# Fitting a nanobody to an acidic sheet edge of CyaY

This site on the iron donor protein CyaY, from an Acidobacteriota bacterium, poses a mixed chemical problem. Acidic side chains and exposed backbone groups are costly to strip of water unless they find polar partners, while the neighboring valines, leucine and proline call for nonpolar cover. A nanobody of 115 residues has to meet both demands with one face.

Target sequence: MDISEFQQRASDLFEQLQDGLDRYQDDLDYEFGHAKLVIHALTKPDVYVVNTQQAAFQMWMAGQAKAWHFDWDEQREDWYDAKNKIGIHEALSTCLSQLCGKAITL

Starting nanobody: QVQLVESGGGLVQAGGSLRLSCAASGFTFSSKMIAWYRQAPGKEREWVAAILPRRGSTKYADSVKGRFTISRDNAKNTVYLQMNSLKPEDTAVYYCYVYLGEFYWGQGTQVTVSA

Predicted structure:
Amino acid sequence: MDISEFQQRASDLFEQLQDGLDRYQDDLDYEFGHAKLVIHALTKPDVYVVNTQQAAFQMWMAGQAKAWHFDWDEQREDWYDAKNKIGIHEALSTCLSQLCGKAITL
Amino acid sequence: QVQLVESGGGLVQAGGSLRLSCAASGFTFSSKMIAWYRQAPGKEREWVAAILPRRGSTKYADSVKGRFTISRDNAKNTVYLQMNSLKPEDTAVYYCYVYLGEFYWGQGTQVTVSA
Repeated sequence: MDISEFQQRASDLFEQLQDGLDRYQDDLDYEFGHAKLVIHALTKPDVYVVNTQQAAFQMWMAGQAKAWHFDWDEQREDWYDAKNKIGIHEALSTCLSQLCGKAITL
Repeated sequence: QVQLVESGGGLVQAGGSLRLSCAASGFTFSSKMIAWYRQAPGKEREWVAAILPRRGSTKYADSVKGRFTISRDNAKNTVYLQMNSLKPEDTAVYYCYVYLGEFYWGQGTQVTVSA
């Protein structure tokens, strides 16, 4: 397994998500460290967490008593959860939109 | 161990002021979003205000904007809610909140605003 590629793609994802979240500073705040991104809704005591699971070469997302596990999909060029049939950008955008009551697109 | 302790509640007449404190132990506020919520009898807990860490931003619910001010004293590891021009509809138990891998709430402080 190529850990260097995993670390680079995980780093790229965290950067993309933070850039996207910066567009919604009136609705969301986040903190990032130790390969974990914690996303806070400002108006509700709810969070979504995105973190690496390096042993599985996966990105994990959790919130609202639900979890997603994403593998890098070479054809889609995206982090994709085959069980839930959704990419991480769409999954997180949908969840944050519901939480904030407005359209959030990451 | 993580602990949040609210204080400063009490009985006040409409138009009056109160200052609530939320003292934290077991973690530092400087890198965390801290929020105040309130719960009136028979109602859901509702968001009041938040203070963001490194952005220096404060946010307020529309119902309290212009009357309430959230602030932080990092040296005292304490968050404050200054409540001015209080109304009877501000009557509630006020809670501070932080997420640190789990959801933490204080035990709450009662604010009662009489007409």

All structures and binding effects described here are computed, and none is measured. Numbering runs sequentially along each chain and follows no antibody scheme.

At the start, binder K32 and K59 form salt bridges with target E31 and D26, while binder M33 and L52 rest against target L42. Binder Y99 covers target V38, H40 and V47. The binder's Y37, W47, Y97, F103 and W105 gather around the target loop from L42 to D46.

## F103S

Compared with the starting design, the binder carrying F103S shows a large loss of predicted affinity. Binder F103, in CDR3, lays its ring against target P45, D46 and V47. With serine there, no reliable complex is modelled, probably because so short a side chain gives up the packing and supplies nothing in return. The starting design remains the current lead.

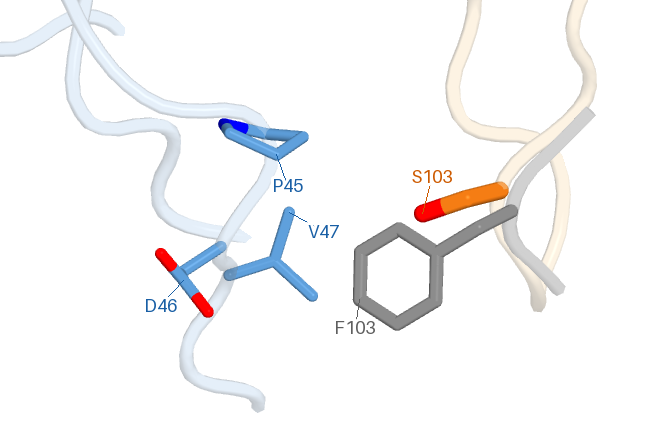
F103S beside target P45, D46 and V47, with the old side chain in gray, the new one in orange and target residues in blue. Here and below, any dashes link polar atoms that lie close in one sampled model; only those that persist from model to model count as bonds in the text.

## R55Q/S57R

Applied to the current lead, R55Q/S57R is predicted to favor binding. Neither CDR2 position has a lasting contact beforehand, and Q55 still has none. Binder R57, however, hydrogen-bonds to target Q25 and forms a salt bridge with D29, while binder P53 gains packing against target E31. A long cation reaching an acidic patch is the likely benefit, although the substitutions are not tested separately. Both are carried forward.

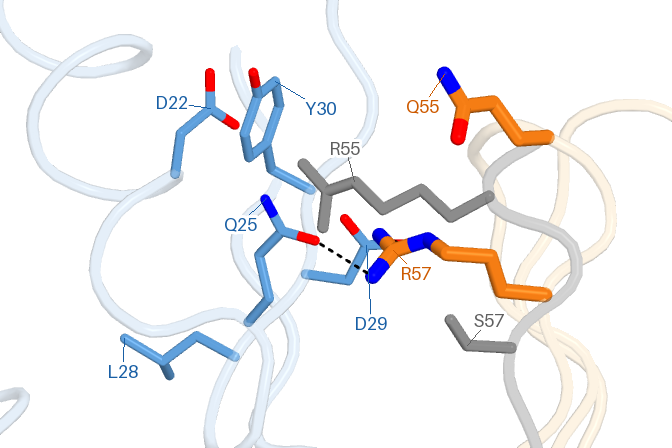
S57R and R55Q with target D22, Q25, L28, D29 and Y30.

## K32R/R54K/Y97R/F103L

K32R/R54K/Y97R/F103L is expected to weaken binding greatly. In the lead, binder K32 pairs with target E31, and binder R54 bridges target D22 and D29 while also engaging Y30. Binder Y97 and F103 both lean on target P45. The variant has no dependable placement. It keeps the charges at 32 and 54 but alters their geometry and removes both rings, so no single cause stands out. It is dropped.

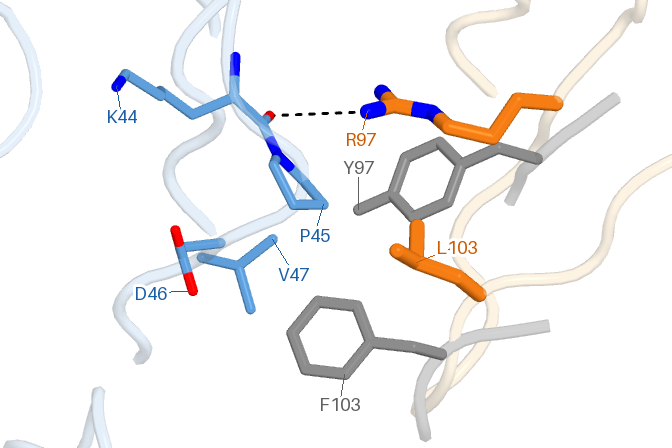
Y97R and F103L near target K44, P45, D46 and V47.

## K32R/Y99L

With K32R/Y99L in place, the binder is predicted to hold the target much more loosely. Binder Y99, in CDR3, spans target V38, H40, V47 and V49 in the lead, whereas the variant finds no convincing orientation. Leucine is hydrophobic but may lack the breadth to cover this sheet surface. Arginine at CDR1 position 32 could also disturb the pairing with target E31. The lead is unchanged.

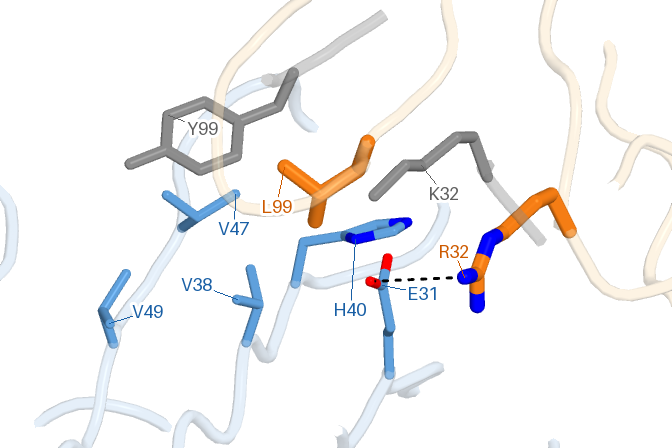
Y99L and K32R with target E31, V38, H40, V47 and V49.

## F103M

The modelled complex bearing F103M is likely looser than that of the current lead. Methionine still touches target P45 but gives up D46 and V47, suggesting that a flexible chain covers this spot less well than a flat ring. Binder P53 also loses target E31. New contacts, from binder R57 to target Q25 and binder Y97 to the target P45 backbone, apparently do not compensate. F103 stays.

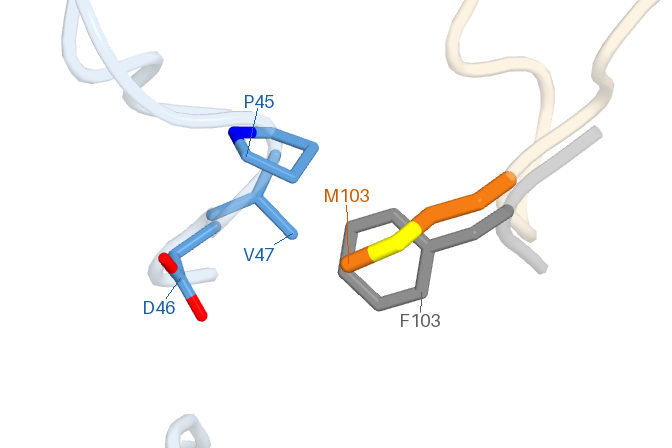
F103M beside target P45, D46 and V47.

## Y99G

Relative to the current lead, the Y99G binder shows a steep fall in computed affinity. Glycine removes the whole side chain that lies across target V38, H40, V47 and V49, and no trustworthy complex remains. This isolated substitution points to binder Y99 as an anchor, although added backbone flexibility may contribute. The tyrosine is kept.

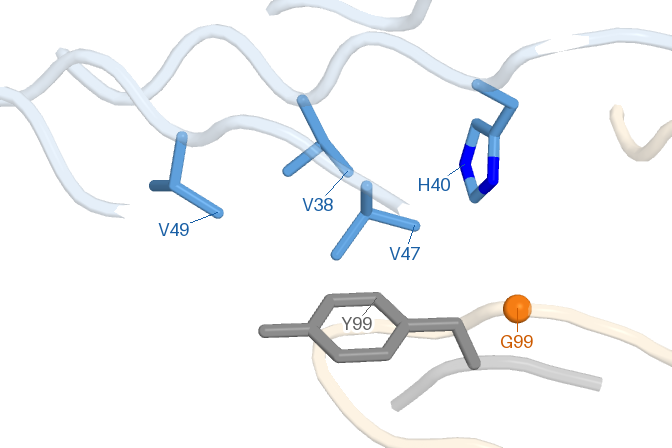
Y99G with target V38, H40, V47 and V49.

## L52P/F103H

Introduced into the current lead, L52P/F103H strongly disfavors predicted binding. Binder L52, in CDR2, ordinarily sits against target D29 and L42, and binder F103 against P45 through V47 of the target. The variant cannot be placed with confidence. Proline may distort the start of CDR2, and histidine offers a smaller, more polar ring, so either could be responsible. Neither is retained.

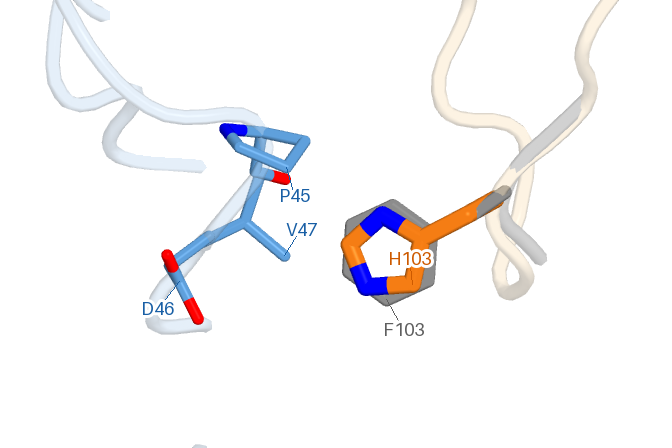
F103H beside target P45, D46 and V47.

## R54W/R57Q/K59E/Y99L

R54W/R57Q/K59E/Y99L is expected to weaken binding severely. The lead's basic CDR2 residues, R54, R57 and K59, together pair with target D22, D26 and D29. The variant neutralizes the arginines, reverses the lysine's charge and takes the ring from binder position 99. No credible bound arrangement emerges, plausibly because charge pairing and sheet packing suffer together. The lead stands.

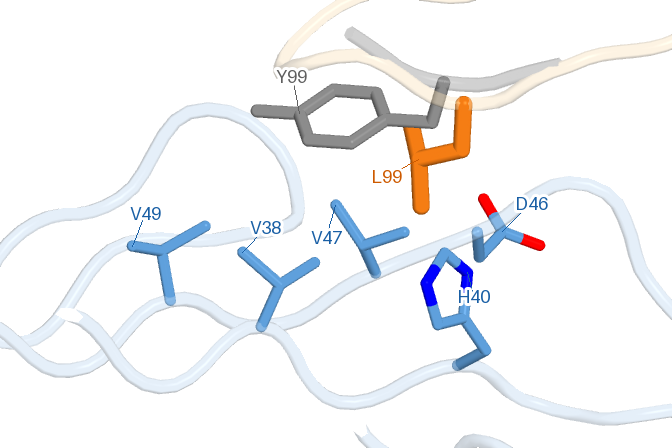
Y99L, with the variant laid onto the earlier design's pose, near target V38, H40, D46, V47 and V49.

## P53S

Once P53S is made, the binder is predicted to bind more tightly. Binder P53, in CDR2, simply packs against target D29, Y30 and E31. Serine keeps the E31 contact, hydrogen-bonds to D29 through both backbone and side chain, and bonds to the Y30 backbone.

Proline has neither an amide hydrogen nor a hydroxyl, so serine probably satisfies this polar strand better. Binder M33 also shifts from target L42 to D29, and the gain comes despite the loss of the salt bridges from binder K32 and R57. This variant becomes the current lead.

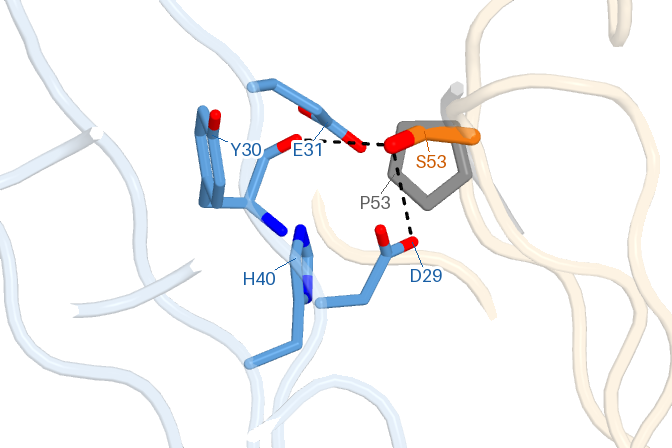
P53S with target D29, Y30, E31 and H40.

## Q55G

The complex bearing Q55G is predicted to be about as tight as that of the current lead. Neither glutamine nor glycine at this CDR2 position holds a contact with the target, which probably explains the tolerance. Binder K59 picks up packing against target L42 without evident benefit. Q55 stays in the lead.

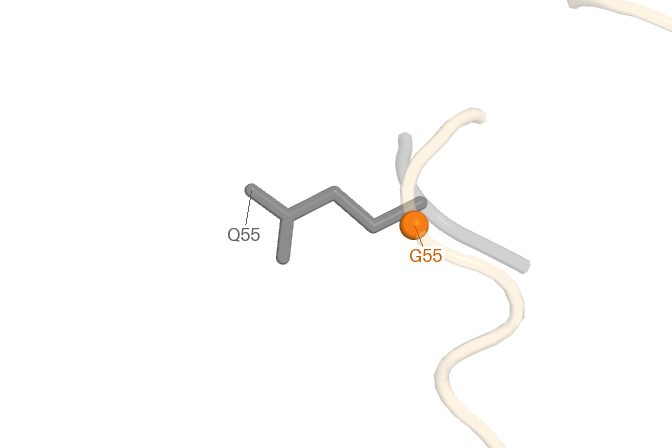
Q55G, with no target residue close enough to be drawn.

## Y97K

Against the current lead, the binder carrying Y97K shows a loss of predicted affinity. Both residues at this CDR3 position touch target P45, and binder M33 and K59 even gain contact with target L42, so the contacts alone do not explain the result. An aromatic face may suit the proline ring better than a flexible, charged chain does. Y97 is kept.

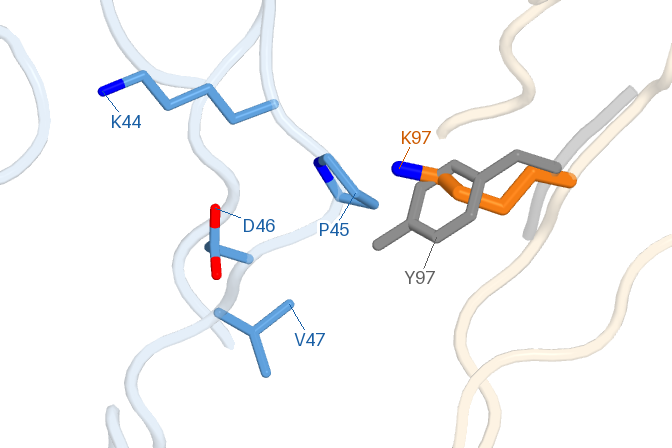
Y97K near target K44, P45, D46 and V47.

## M33L/L52F/R54F/Y97K

Applied to the current lead, M33L/L52F/R54F/Y97K is computed to disfavor binding heavily. Beforehand, binder M33 and L52 together cover target D29, H40 and L42, and binder R54 engages target D22 and Y30. Afterward, the binder has no well-defined position. Phenylalanine at 54 cannot form a salt bridge, the ring at 52 may crowd its neighbors, and Y97K is already unfavorable alone. The effect of M33L cannot be separated out, and the set is discarded.

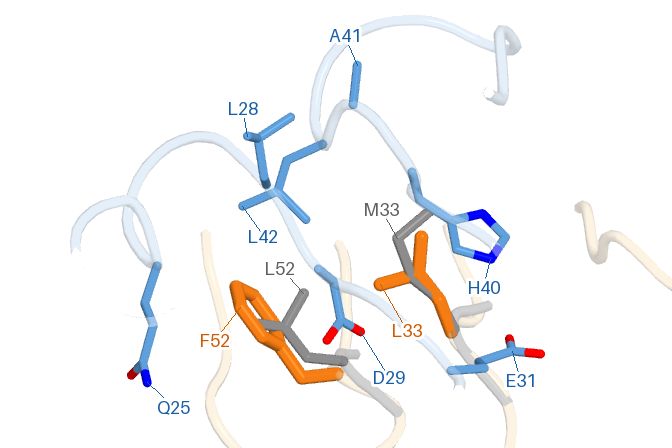
M33L and L52F with target D29, E31, H40, L42 and their neighbors.

## K59E/Y97H

K59E/Y97H is expected to weaken binding. Binder K59 forms a salt bridge with target D26, whereas glutamate puts a negative charge beside that same carboxylate. Binder H97 keeps contact with target P45, and binder E59 and M33 touch target L42. Repulsion is a reasonable explanation, though the smaller ring at 97 may add to the cost. The lead is unchanged.

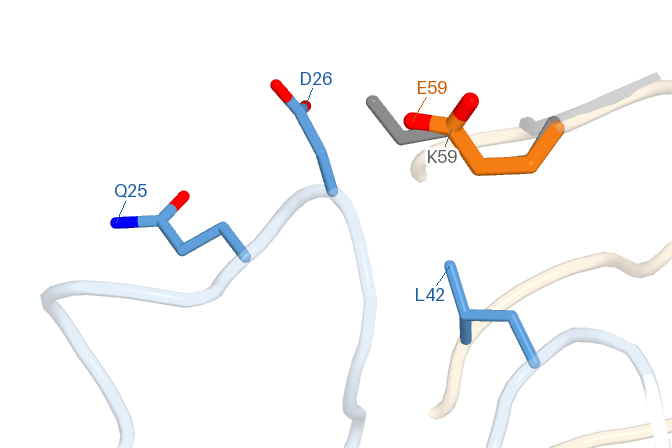
K59E near target Q25, D26 and L42.

## K32I/M33Y/L52I/F103P

With K32I/M33Y/L52I/F103P, the modelled binder holds the target far more loosely. Binder I32 only grazes target E31, as the lysine does, and I52 keeps the leucine's partners. Binder Y33 trades target D29 for packing and a hydrogen bond at L42.

In CDR3, P103 keeps none of the phenylalanine's contacts and Y99 loses target V49, although Y97 gains a bond to the target P45 backbone. Poorer CDR3 packing is a plausible cause, but the bulk of Y33 may also matter. The variant is set aside.

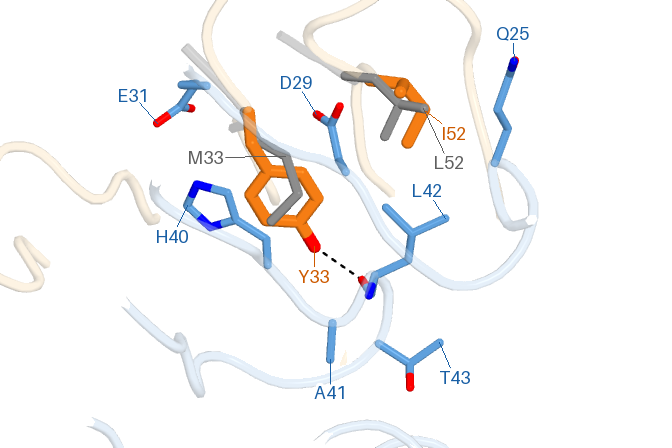
M33Y and L52I with target D29, E31, H40, L42 and their neighbors.

## S31G/S53P/R57S/L100V

The computed complex bearing S31G/S53P/R57S/L100V is likely looser than that of the current lead. Binder position 31 only brushes target E31 either way, and position 100 makes no persistent contact. Restoring binder P53 removes the hydrogen bonds to target D29 and Y30, while binder S57 no longer reaches target Q25. Binder M33 loses target D29 and its backbone bond to E31.

The salt bridge from binder K32 to target E31 returns, but it seems a poor exchange for this network. The lead keeps S53 and R57.

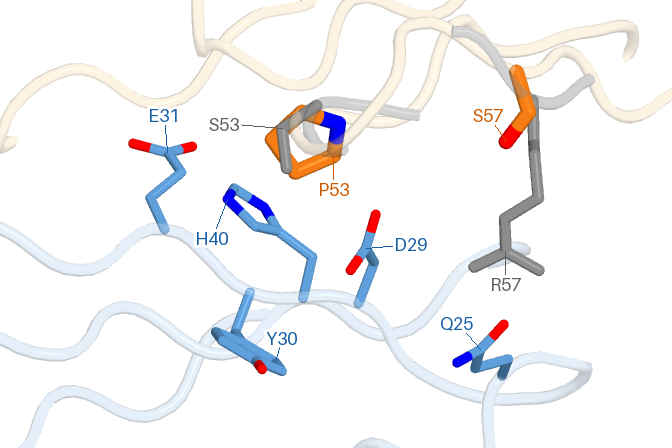
S53P and R57S with target Q25, D29, Y30, E31 and H40.

## F103N

Compared with the current lead, the F103N binder shows essentially no change in predicted affinity. The ring's packing against target P45, D46 and V47 gives way to a hydrogen bond with the P45 backbone. A well-placed amide apparently can stand in for the ring, which serine and methionine fail to do in earlier leads. With no clear gain, F103 remains.

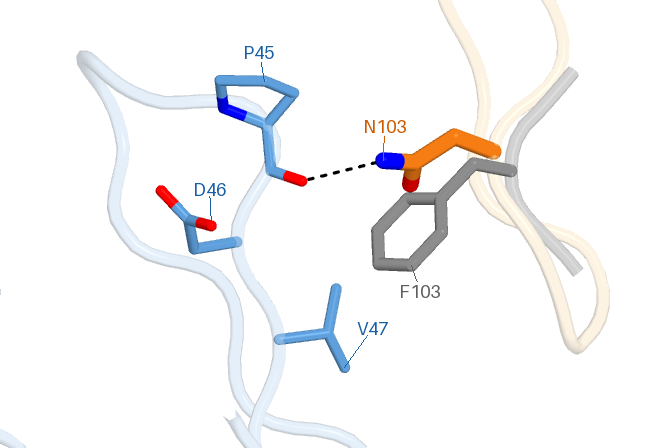
F103N beside target P45, D46 and V47.

## S53R/F103Y

Made in the current lead, S53R/F103Y is predicted to disfavor binding strongly. Binder R53 keeps most of serine's contacts but lacks the side-chain bond to target D29. Binder Y103 retains the ring packing and adds a bond to the target V47 backbone, and binder K59 and Y97 also gain contacts.

On the other hand, binder M33 loses target D29 and its backbone bond to E31, and binder Y99 loses target V49. Arginine may disturb the close fit along the strand, but the contacts do not fully account for so large a drop. Neither substitution is kept.

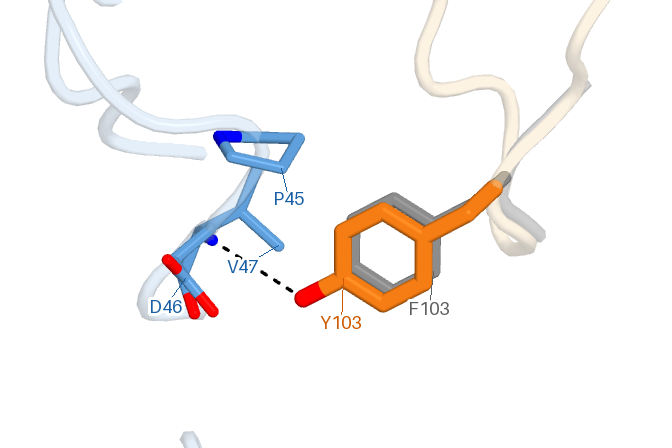
F103Y beside target P45, D46 and V47.

## M33L/G101D/E102R/F103Q

M33L/G101D/E102R/F103Q is expected to improve binding. In CDR1, L33 preserves methionine's packing against target D29 and H40 and its backbone bond to E31. CDR3 positions 101 and 102 have no stable target contact before or after. Binder Q103 gives up target D46 and V47 but both rests on P45 and hydrogen-bonds to its backbone. Binder Y97 gains a bond to that backbone too, while Y99 loses target H40.

Glutamine may usefully combine packing with the amide bonding seen for asparagine, but no variant isolates its share. All four substitutions are carried forward.

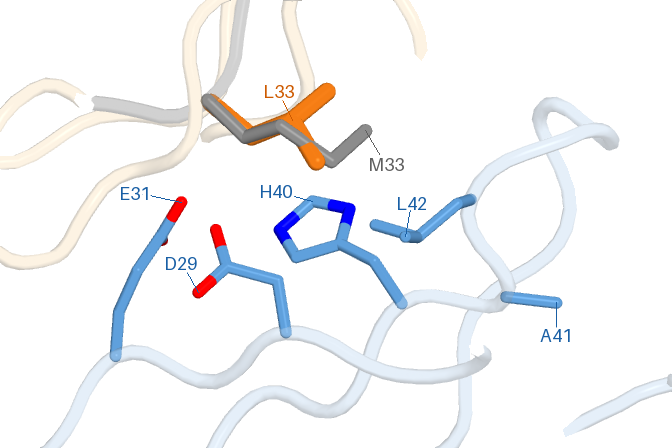
M33L with target D29, E31, H40, A41 and L42.

## The resulting design

The best design overall carries M33L/P53S/R55Q/S57R/G101D/E102R/F103Q. It is predicted to bind far better than the starting nanobody, and its interface is modelled with confidence.

Final sequence: QVQLVESGGGLVQAGGSLRLSCAASGFTFSSKLIAWYRQAPGKEREWVAAILSRQGRTKYADSVKGRFTISRDNAKNTVYLQMNSLKPEDTAVYYCYVYLDRQYWGQGTQVTVSA

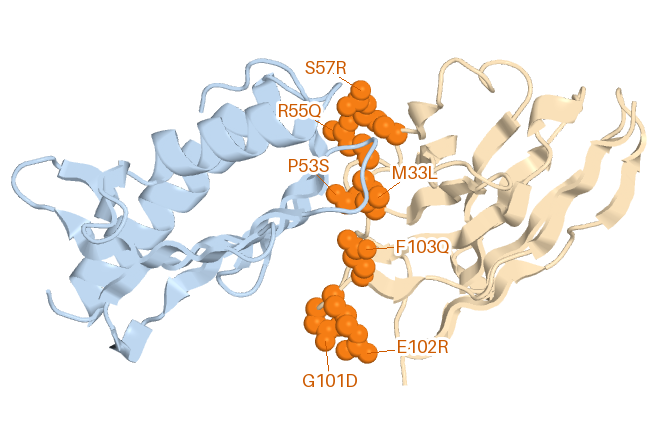
The whole final complex, with the target in pale blue, the binder in pale orange and side chains that differ from the start as orange spheres.

## What this target asks of a binder

Along the acidic edge, the predictions favor a basic, hydrogen-bonding CDR2. Binder R54 pairs with target D22 and D29, binder K59 pairs with target D26, and binder R57 bonds to target Q25. Position 53 does best with a small donor, serine, against target D29 and Y30. Beside it, leucines at binder positions 33 and 52 cover target D29, H40 and L42.

On the nonpolar side, the models favor a broad ring, binder Y99, over target V38, V47 and V49, and binder Y97 against target P45. Framework Y37, W47 and W105 also hold the target loop, though they are never varied. Binder position 103 accepts either phenylalanine or an amide that reaches the target P45 backbone, and position 55 appears tolerant.

The predictions argue against glycine at binder position 99, lysine at 97, proline at 53, and serine or methionine at 103. With less certainty, because the evidence comes from combined substitutions, they also discourage an acid at 59, a bulky residue at 53, leucine at 99, proline at 52 or 103, and replacing R54.